Substitutions in a minibinder against a CBM39 domain

The target is the CBM39 domain of the beta-1,3-glucan-binding protein from Plodia interpunctella.

Target sequence: YVVPSAKLEAIYPKGLRVSIPDDGFSLFAFHGKLNEEMDGLEAGHWARDITKPKEGRWTFRDRNVKLKLGDKIYFWTYVIKDGLGYRQDNGEWTVTEFVN

Starting binder sequence: QPPPSPVELWKRRLHVAFAQVAGPGKPGETIHEILLKKARSIGIEELKKRMRKALEEQFEKVEKEDYSEETIEEIKKAIKEQFEKFIEWIKENL

Computed backbone of the complex, before any changes:
């Protein structure tokens, strides 16, 4: 099983939202760093486990981080599906716009 | 959908901790498959040591939570059993 690609959003005036569509998961974990590459599969500056979906999506949100254009987020994600764990490695995303 | 029980929550968290121990893998691989490759690379005894360290770190985190002593013991027992099942599976598939 291939983990769905994460959707990352920079929130105006501040915040980060990261989500994946639900596909029968029991957990979604996000591990990321701002403007700093990950050293292997380290925990990162953000290390959060999401235990239930909302409106068909598994969503992590940091309401306090202020992002700016050109900021980069390096990350990996993890899901549990049918008791098996699957990981997406080497995630990279750049802030190019903001949403409300 | 109800939140997971404390036992189920910490079993899922141990899964994530073992993903960190497993290291790099390919898209679509399970963590079990990646751990098996790791065991073939560094040896089962070294992998077991690293996974036990991750388990012990989870024990420390559980003890810091606001749970009863009975609940803490249930969680520790469950995640220790999960660790043992992971190791047994790896040994069987070497």
């Amino acid at each position: 099983y291939v983990v769905p690609s994460a959707k990352l959003e920079a929130i105006y005036p501040k915040g980060l939202r990261v989500s994946i569509p639900d596909d029968g998961f029991s957990l979604f974990a996000f591990h990321g760093k701002l403007n700093e590459e990950m050293d292997g599969l380290e925990a990162g500056h953000w290390a959060r486990d999401i235990t239930k979906p909302k409106e068909g999506r598994w969503t992590f949100r940091d309401r306090n981080v202020k992002l700016k254009l050109g900021d980069k987020i390096y990350f990996w994600t993890y899901v549990i599906k049918d008791g098996l764990g699957y990981r997406q490695d080497n995630g990279e995303w750049t802030v190019t716009e903001f949403v409300n | 959908q109800p939140p997971p029980s404390p036992v189920e929550l910490w079993k899922r968290r141990l899964h994530v901790a073992f993903a960190q121990v497993a290291g790099p893998g390919k898209p679509g691989e399970t963590i079990h498959e990646i751990l098996l490759k790791k065991a073939r690379s560094i040896g089962i005894e070294e992998l077991k040591k690293r996974m036990r360290k991750a388990l012990e770190e989870q024990f420390e985190k559980v003890e810091k939570e606001d749970y009863s002593e009975e609940t803490i013991e249930e969680i520790k027992k469950a995640i220790k059993e999960q660790f043992e099942k992971f190791i047994e599976w790896i040994k069987e598939n070497l």

All structures and binding effects described here are computed, not measured.

1. R12K/H15A is predicted to bind worse than the starting design. Both positions lie in the binder's first helix. R12 hydrogen bonds to the backbone of target S26 and rests against S26, L27 and I80, while binder H15 lies against target Y78 and I80 and hydrogen bonds to Y78 and the G83 backbone. The mutant cannot be placed reliably on the target, so its contacts are unknown. Lysine keeps the charge, but alanine has neither the reach nor the polar atoms of histidine, which may be the greater loss.

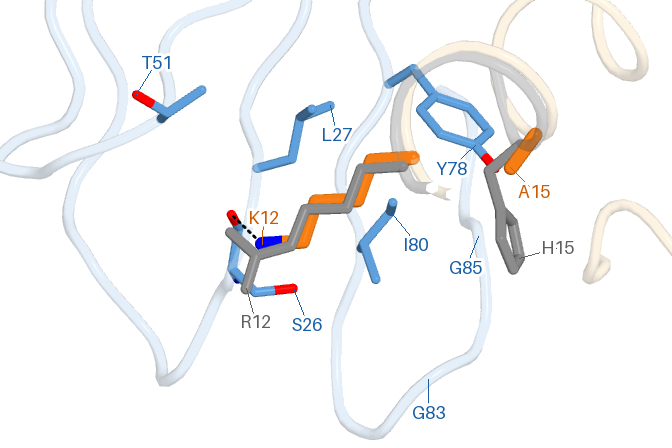
R12K/H15A near target S26, L27, Y78 and I80, with old side chains in gray, new ones in orange and target residues in blue. Each close-up shows one of several predicted models, with close polar atoms joined by dashes; some don't hold up in repeat predictions, and the text doesn't count them.

2. With R12H/R13H, predicted affinity is lower than at the start. Binder R13, also in helix 1, forms a salt bridge with target D49. Histidine is shorter than arginine and mostly uncharged at neutral pH, so it is probably a poor replacement both in this bridge and at position 12. The model gives no dependable pose in which to check that.

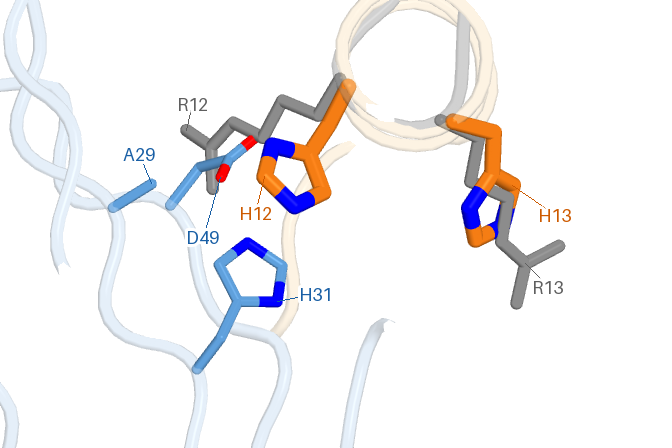
R12H/R13H near target A29, H31 and D49, with the old binder laid onto the new pose.

3. Q1I/G23Q is less likely to bind than the starting design, by the model. The binder's N-terminal Q1 only grazes target K52 and P53, whereas G23, in the loop after helix 1, hydrogen bonds through its backbone to target R87. The mutant's position on the target is uncertain. Glycine permits backbone shapes that other residues resist, so a side chain here may distort or crowd the loop.

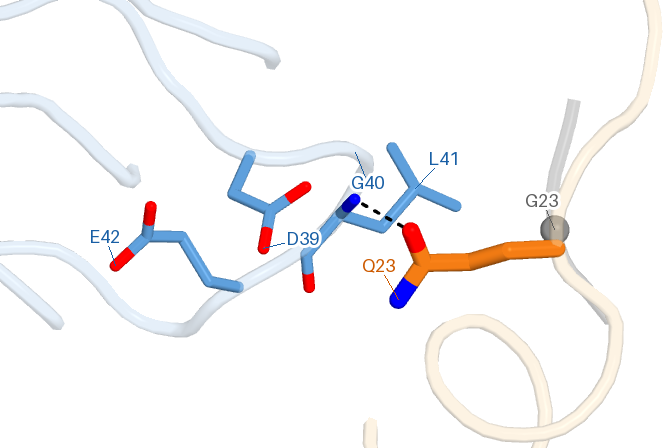
G23Q beside target D39, G40, L41 and E42.

4. Predicted binding is weaker for I34Q/T71E than for the start. Binder I34, in helix 2, makes only marginal contact with target R87, and binder T71, in helix 4, has no lasting contact. No trustworthy complex emerges, and the old contacts explain little. Glutamine might remove hydrophobic support within the binder.

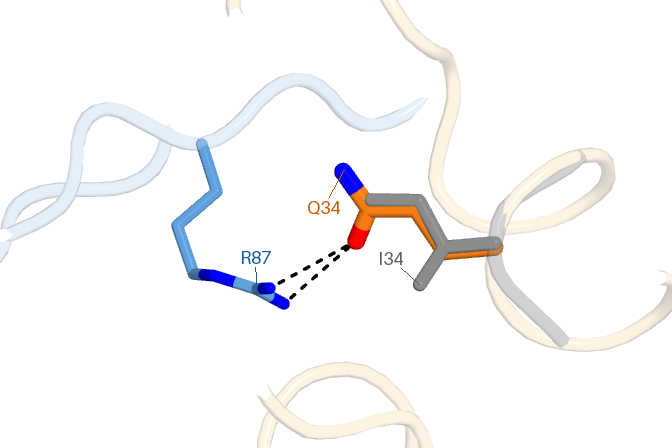
I34Q and target R87.

5. H15K/Q20Y lowers predicted affinity relative to the start. In helix 1, binder Q20 hydrogen bonds to the backbone of target L41 and leans on W76. A rigid tyrosine ring may fit that space poorly, and a flexible lysine may fail to reproduce the bonds from binder H15 to target Y78. The pose is unresolved, and either substitution could be responsible.

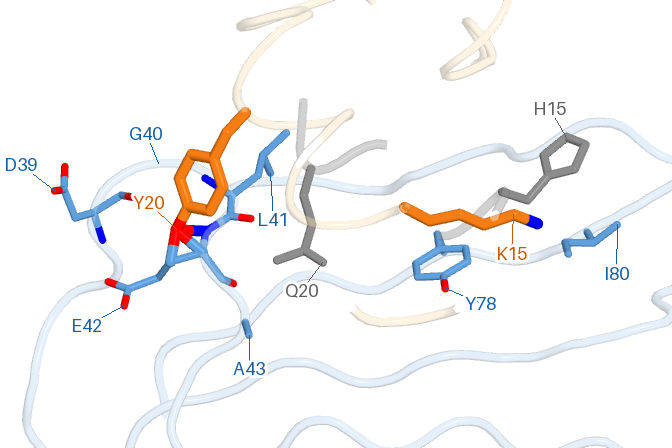
H15K/Q20Y with target L41, E42, A43, Y78 and I80.

6. Q20I/T30W is predicted to bind about as well as the starting design, which is kept. Isoleucine cannot make a side-chain hydrogen bond to target L41, and tryptophan greatly enlarges a binder loop residue that sits against target L84 and Y86. Both might be tolerated, or a gain might offset a loss. Without a reliable pose, the contacts cannot decide between these readings.

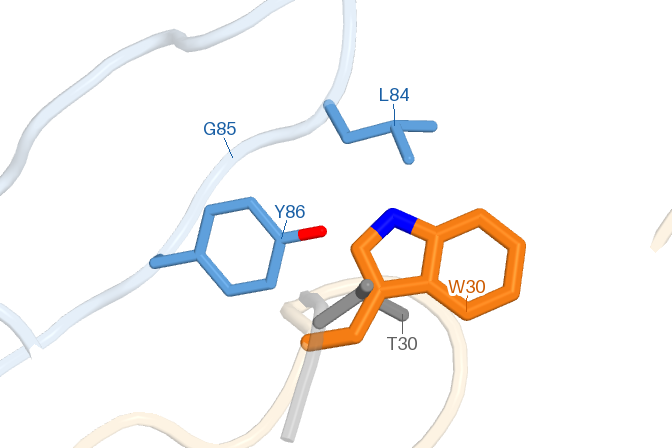
T30W beside target L84, G85 and Y86.

7. R13K/A19G is predicted to bind far better than the start and becomes the best design so far. Binder K13 keeps the salt bridge to target D49. Further along helix 1, G19 gives up alanine's contact with target Y78 but retains the backbone hydrogen bond to R87. Two neighbors gain contacts: binder V16 with target W76, and binder Q20 with target L41. Removing a methyl group may let the helix settle more closely onto the aromatic surface, although the effect of glycine cannot be separated from that of lysine.

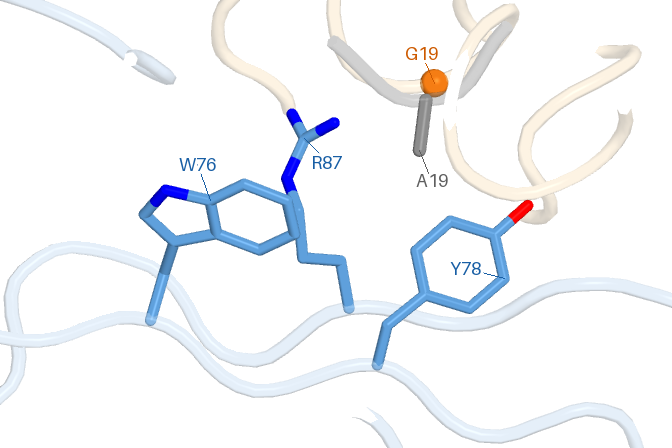
A19G with target W76, Y78 and R87.

8. Adding R12M/V16E leaves predicted affinity about the same, and the pair is not carried forward. Binder M12 still lies against target S26, L27 and I80, without arginine's hydrogen bond. Binder V16 touches target A29, W76 and Y78; glutamate keeps only Y78 among these and makes hydrogen bonds to it and to target H31, but brings a negative charge close to D49. Binder H15 meanwhile trades its bonds to target Y78 and its contact with I80 for interactions with G85. The gains and losses plausibly cancel.

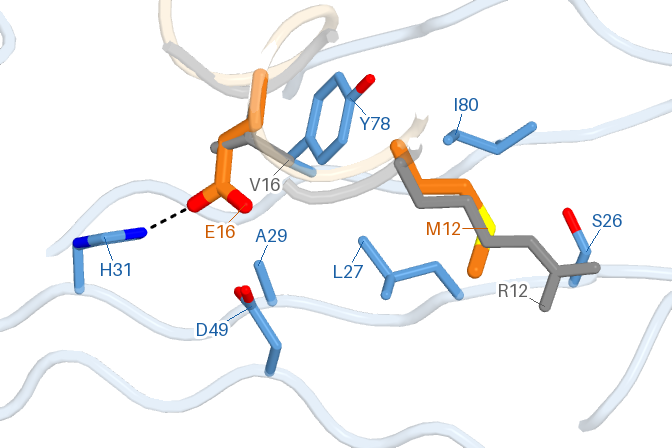
R12M/V16E among target S26, L27, H31, D49, Y78 and I80.

9. For K13R/T30S, predicted binding is weaker than for the best design so far. Arginine preserves the bridge to target D49. The smaller S30 keeps target Y86 but releases L84, which binder H32 now touches. Elsewhere, binder H15 loses a hydrogen bond to target Y78, binder Q20 no longer packs against target L41, and binder G25 loses a backbone hydrogen bond to target D89. These scattered losses may account for the result, but they cannot be assigned to one substitution.

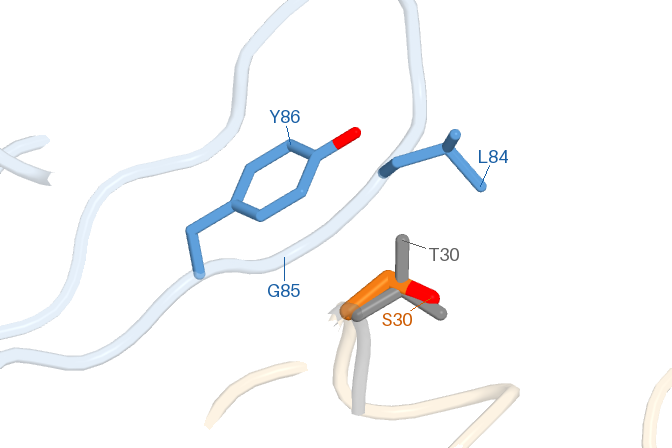
T30S next to target L84, G85 and Y86.

10. H15N/T30S has higher predicted affinity, and both substitutions join R13K/A19G in the best design so far. Binder N15 keeps histidine's hydrogen bonds to target Y78 and its contact with I80. As in mutant 9, binder S30 rests on target Y86, binder H32 picks up target L84, and the same contacts of binder Q20 and G25 are lost, so those two losses alone need not be harmful. The two mutants share S30, so their difference lies at positions 13 and 15. One reading is that compact asparagine holds its bonds to target Y78 more readily than histidine does in this setting.

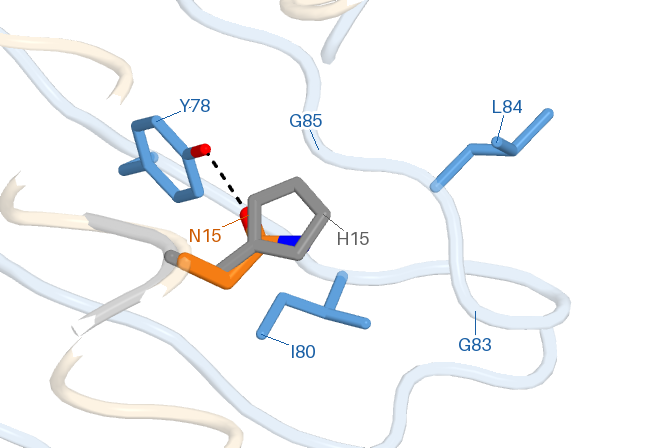
H15N with target Y78, I80, G83, L84 and G85.

11. E57K/I79L is far less likely to bind than the best design so far, by the model. Neither binder E57 in helix 3 nor I79 in helix 4 steadily touches the target, yet the mutant has no well-defined binding pose. Interface contacts do not explain this. The charge reversal or the altered side-chain branching may disturb how the binder's helices fit together.

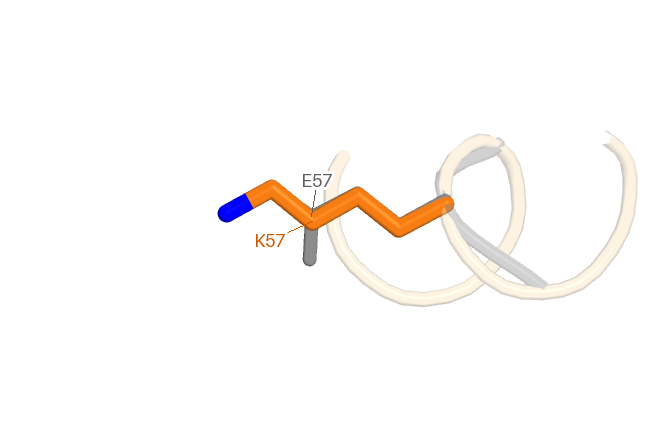
E57K, with the old binder laid onto the new pose and no target residue near enough to draw.

12. K38R/V62A also makes predicted binding much weaker. These binder positions, in helices 2 and 3, have no persistent target contact, and the model cannot settle on a complex. The cause is presumably indirect. Lysine to arginine conserves charge, while valine to alanine removes hydrophobic bulk that may support the fold.

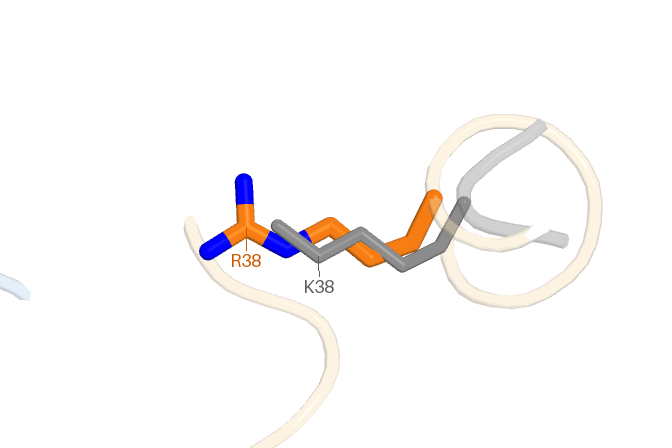
K38R, with no target residue within drawing range.

13. P4L/N15H is predicted to bind worse than the best design so far. In the binder's N-terminal loop, leucine touches target T51 as proline does. Binder H15 keeps the interactions with target Y78 and I80 and adds L84 and a hydrogen bond to the G83 backbone, while binder Q1 gains target K52 and K54. Added contacts therefore do not guarantee higher predicted affinity. The result agrees with mutant 10 in suggesting a preference for N15, though losing the rigid proline could also matter.

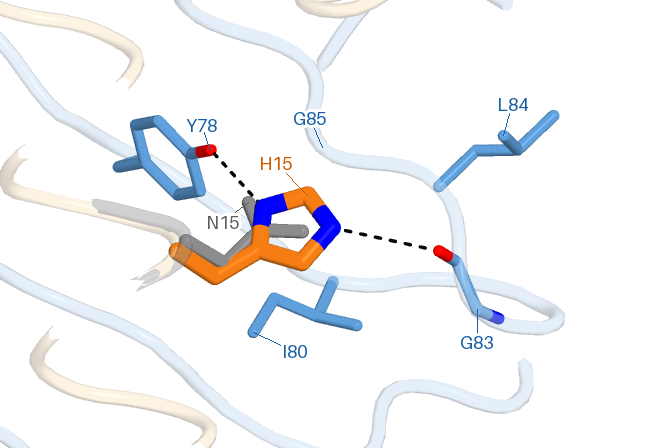
N15H beside target Y78, I80, G83 and L84.

14. With R12L/K13R, predicted binding is essentially unchanged, and the best design so far stays as it is. Binder L12 covers target S26, L27 and I80 without the hydrogen bond to S26. Binder R13 maintains the bridge to target D49, and binder G25 regains its bond to target D89. Together with methionine in mutant 8, leucine suggests that much of the work at position 12 is nonpolar contact.

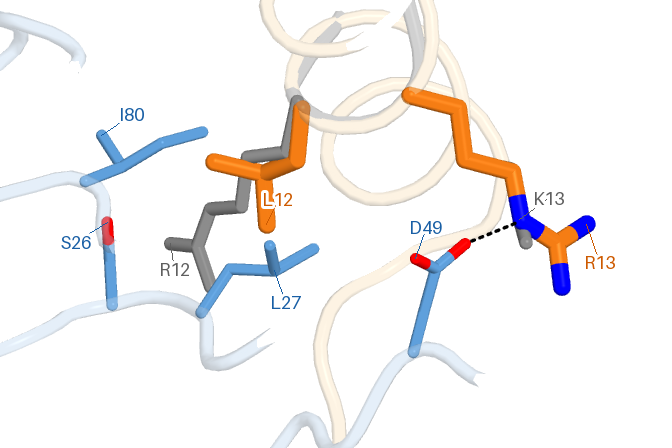
R12L/K13R with target S26, L27, D49 and I80.

15. Predicted affinity is far lower for K13S/E29M than for the best design so far. Short, neutral serine cannot replace the salt bridge from binder K13 to target D49, while binder E29, in the loop before helix 2, only brushes target G85 and Y86. Losing the bridge is the more obvious explanation and fits mutant 2. However, both mutants carry a second substitution, and neither can be placed with confidence.

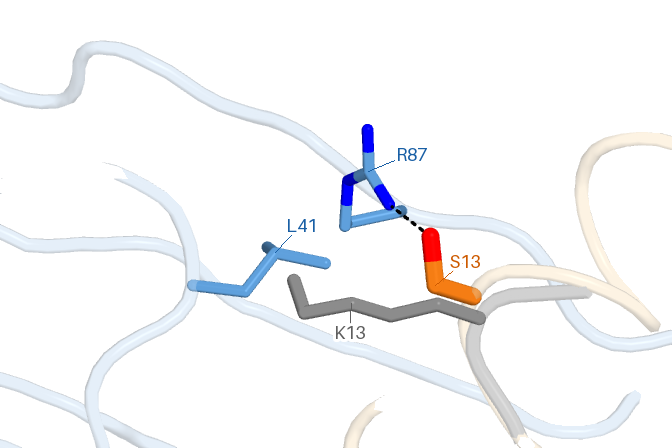
K13S with target L41 and R87, the old binder laid onto the new pose.

16. K80E/Q82D is predicted to bind better and is carried into the best design so far. Both positions are in the binder's fourth helix, and neither has a stable target contact before or after, so direct contacts offer no explanation. The pair makes the binder more negative, which might alter its internal charge pairing or its long-range interaction with the target.

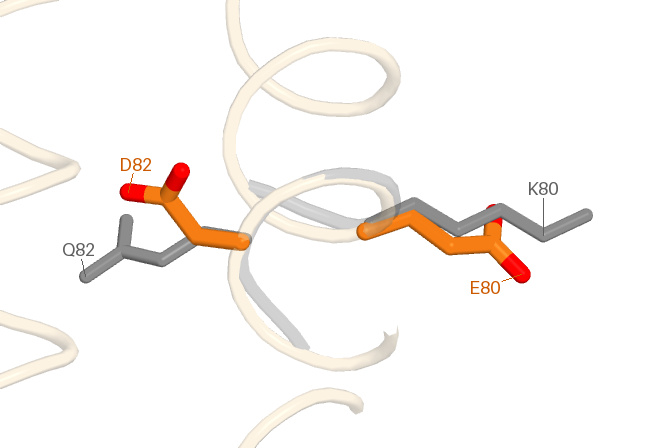
K80E/Q82D, with no target residue close enough to appear.

17. Q20F/G25N is predicted to bind much worse than the best design so far and yields no reliable pose. Phenylalanine cannot supply the hydrogen bond from binder Q20 to the backbone of target L41, and its ring may crowd W76. Binder G25 lies at the edge of contact with target R87 and D89, where asparagine could restrict the loop. Tyrosine at position 20 also accompanies weaker predicted binding, whereas isoleucine does not, so aromatic bulk is a more consistent explanation than the missing bond alone.

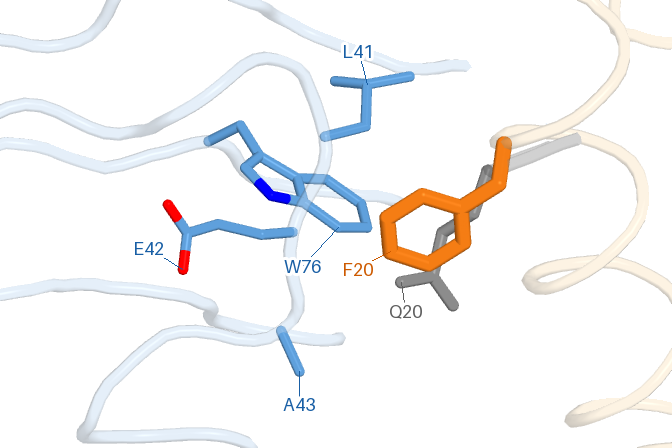
Q20F near target L41, E42, A43 and W76.

The best design overall is mutant 16, which carries R13K/H15N/A19G/T30S/K80E/Q82D. It is predicted to bind far better than the starting design, and its interface is modelled with confidence.

Final binder sequence: QPPPSPVELWKRKLNVAFGQVAGPGKPGESIHEILLKKARSIGIEELKKRMRKALEEQFEKVEKEDYSEETIEEIKKAIEEDFEKFIEWIKENL

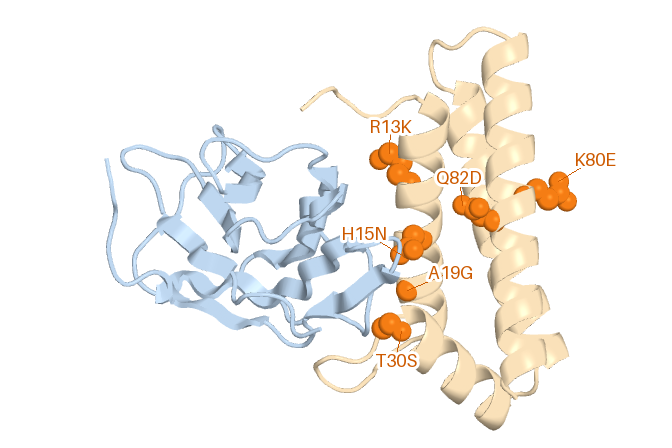
The final complex, with the target in pale blue, the binder in pale orange and the side chains that differ from the start as orange spheres.

The predictions favor a binder whose first helix lies closely across target W76, Y78 and I80. Because every mutant changes a pair of residues, preferences at single positions are inferences. Binder position 12 suits a side chain with enough nonpolar length to cover target L27 and I80: arginine serves, and methionine and leucine appear tolerated. Position 13 calls for a positive charge opposite target D49, with lysine in the final design and arginine also able to form the bridge. Further along the binder helix, the favored residues are compact, polar N15 bonding to target Y78, small, hydrophobic V16 against target W76 and Y78, glycine at 19, and Q20 reaching the backbone of target L41.

The following loop and the start of helix 2 complete the modelled interface. Binder G23, like G19, bonds through its backbone to target R87, and binder G28 pairs with the backbone of target Y1. The small binder S30 meets target Y86, while binder H32 covers target L84. Binder I31, never varied here, provides hydrophobic contact with target Y78, G85 and R87 and a backbone hydrogen bond to G85.

The predictions argue against a short or neutral residue at binder position 13, alanine or lysine at 15, an aromatic ring at 20, and replacing the loop glycines at 23 and 25. They also call for care away from the interface: the acidic pair E80/D82 is favored, but other substitutions in helices 2 to 4, even mild-looking ones, accompany large losses in predicted affinity.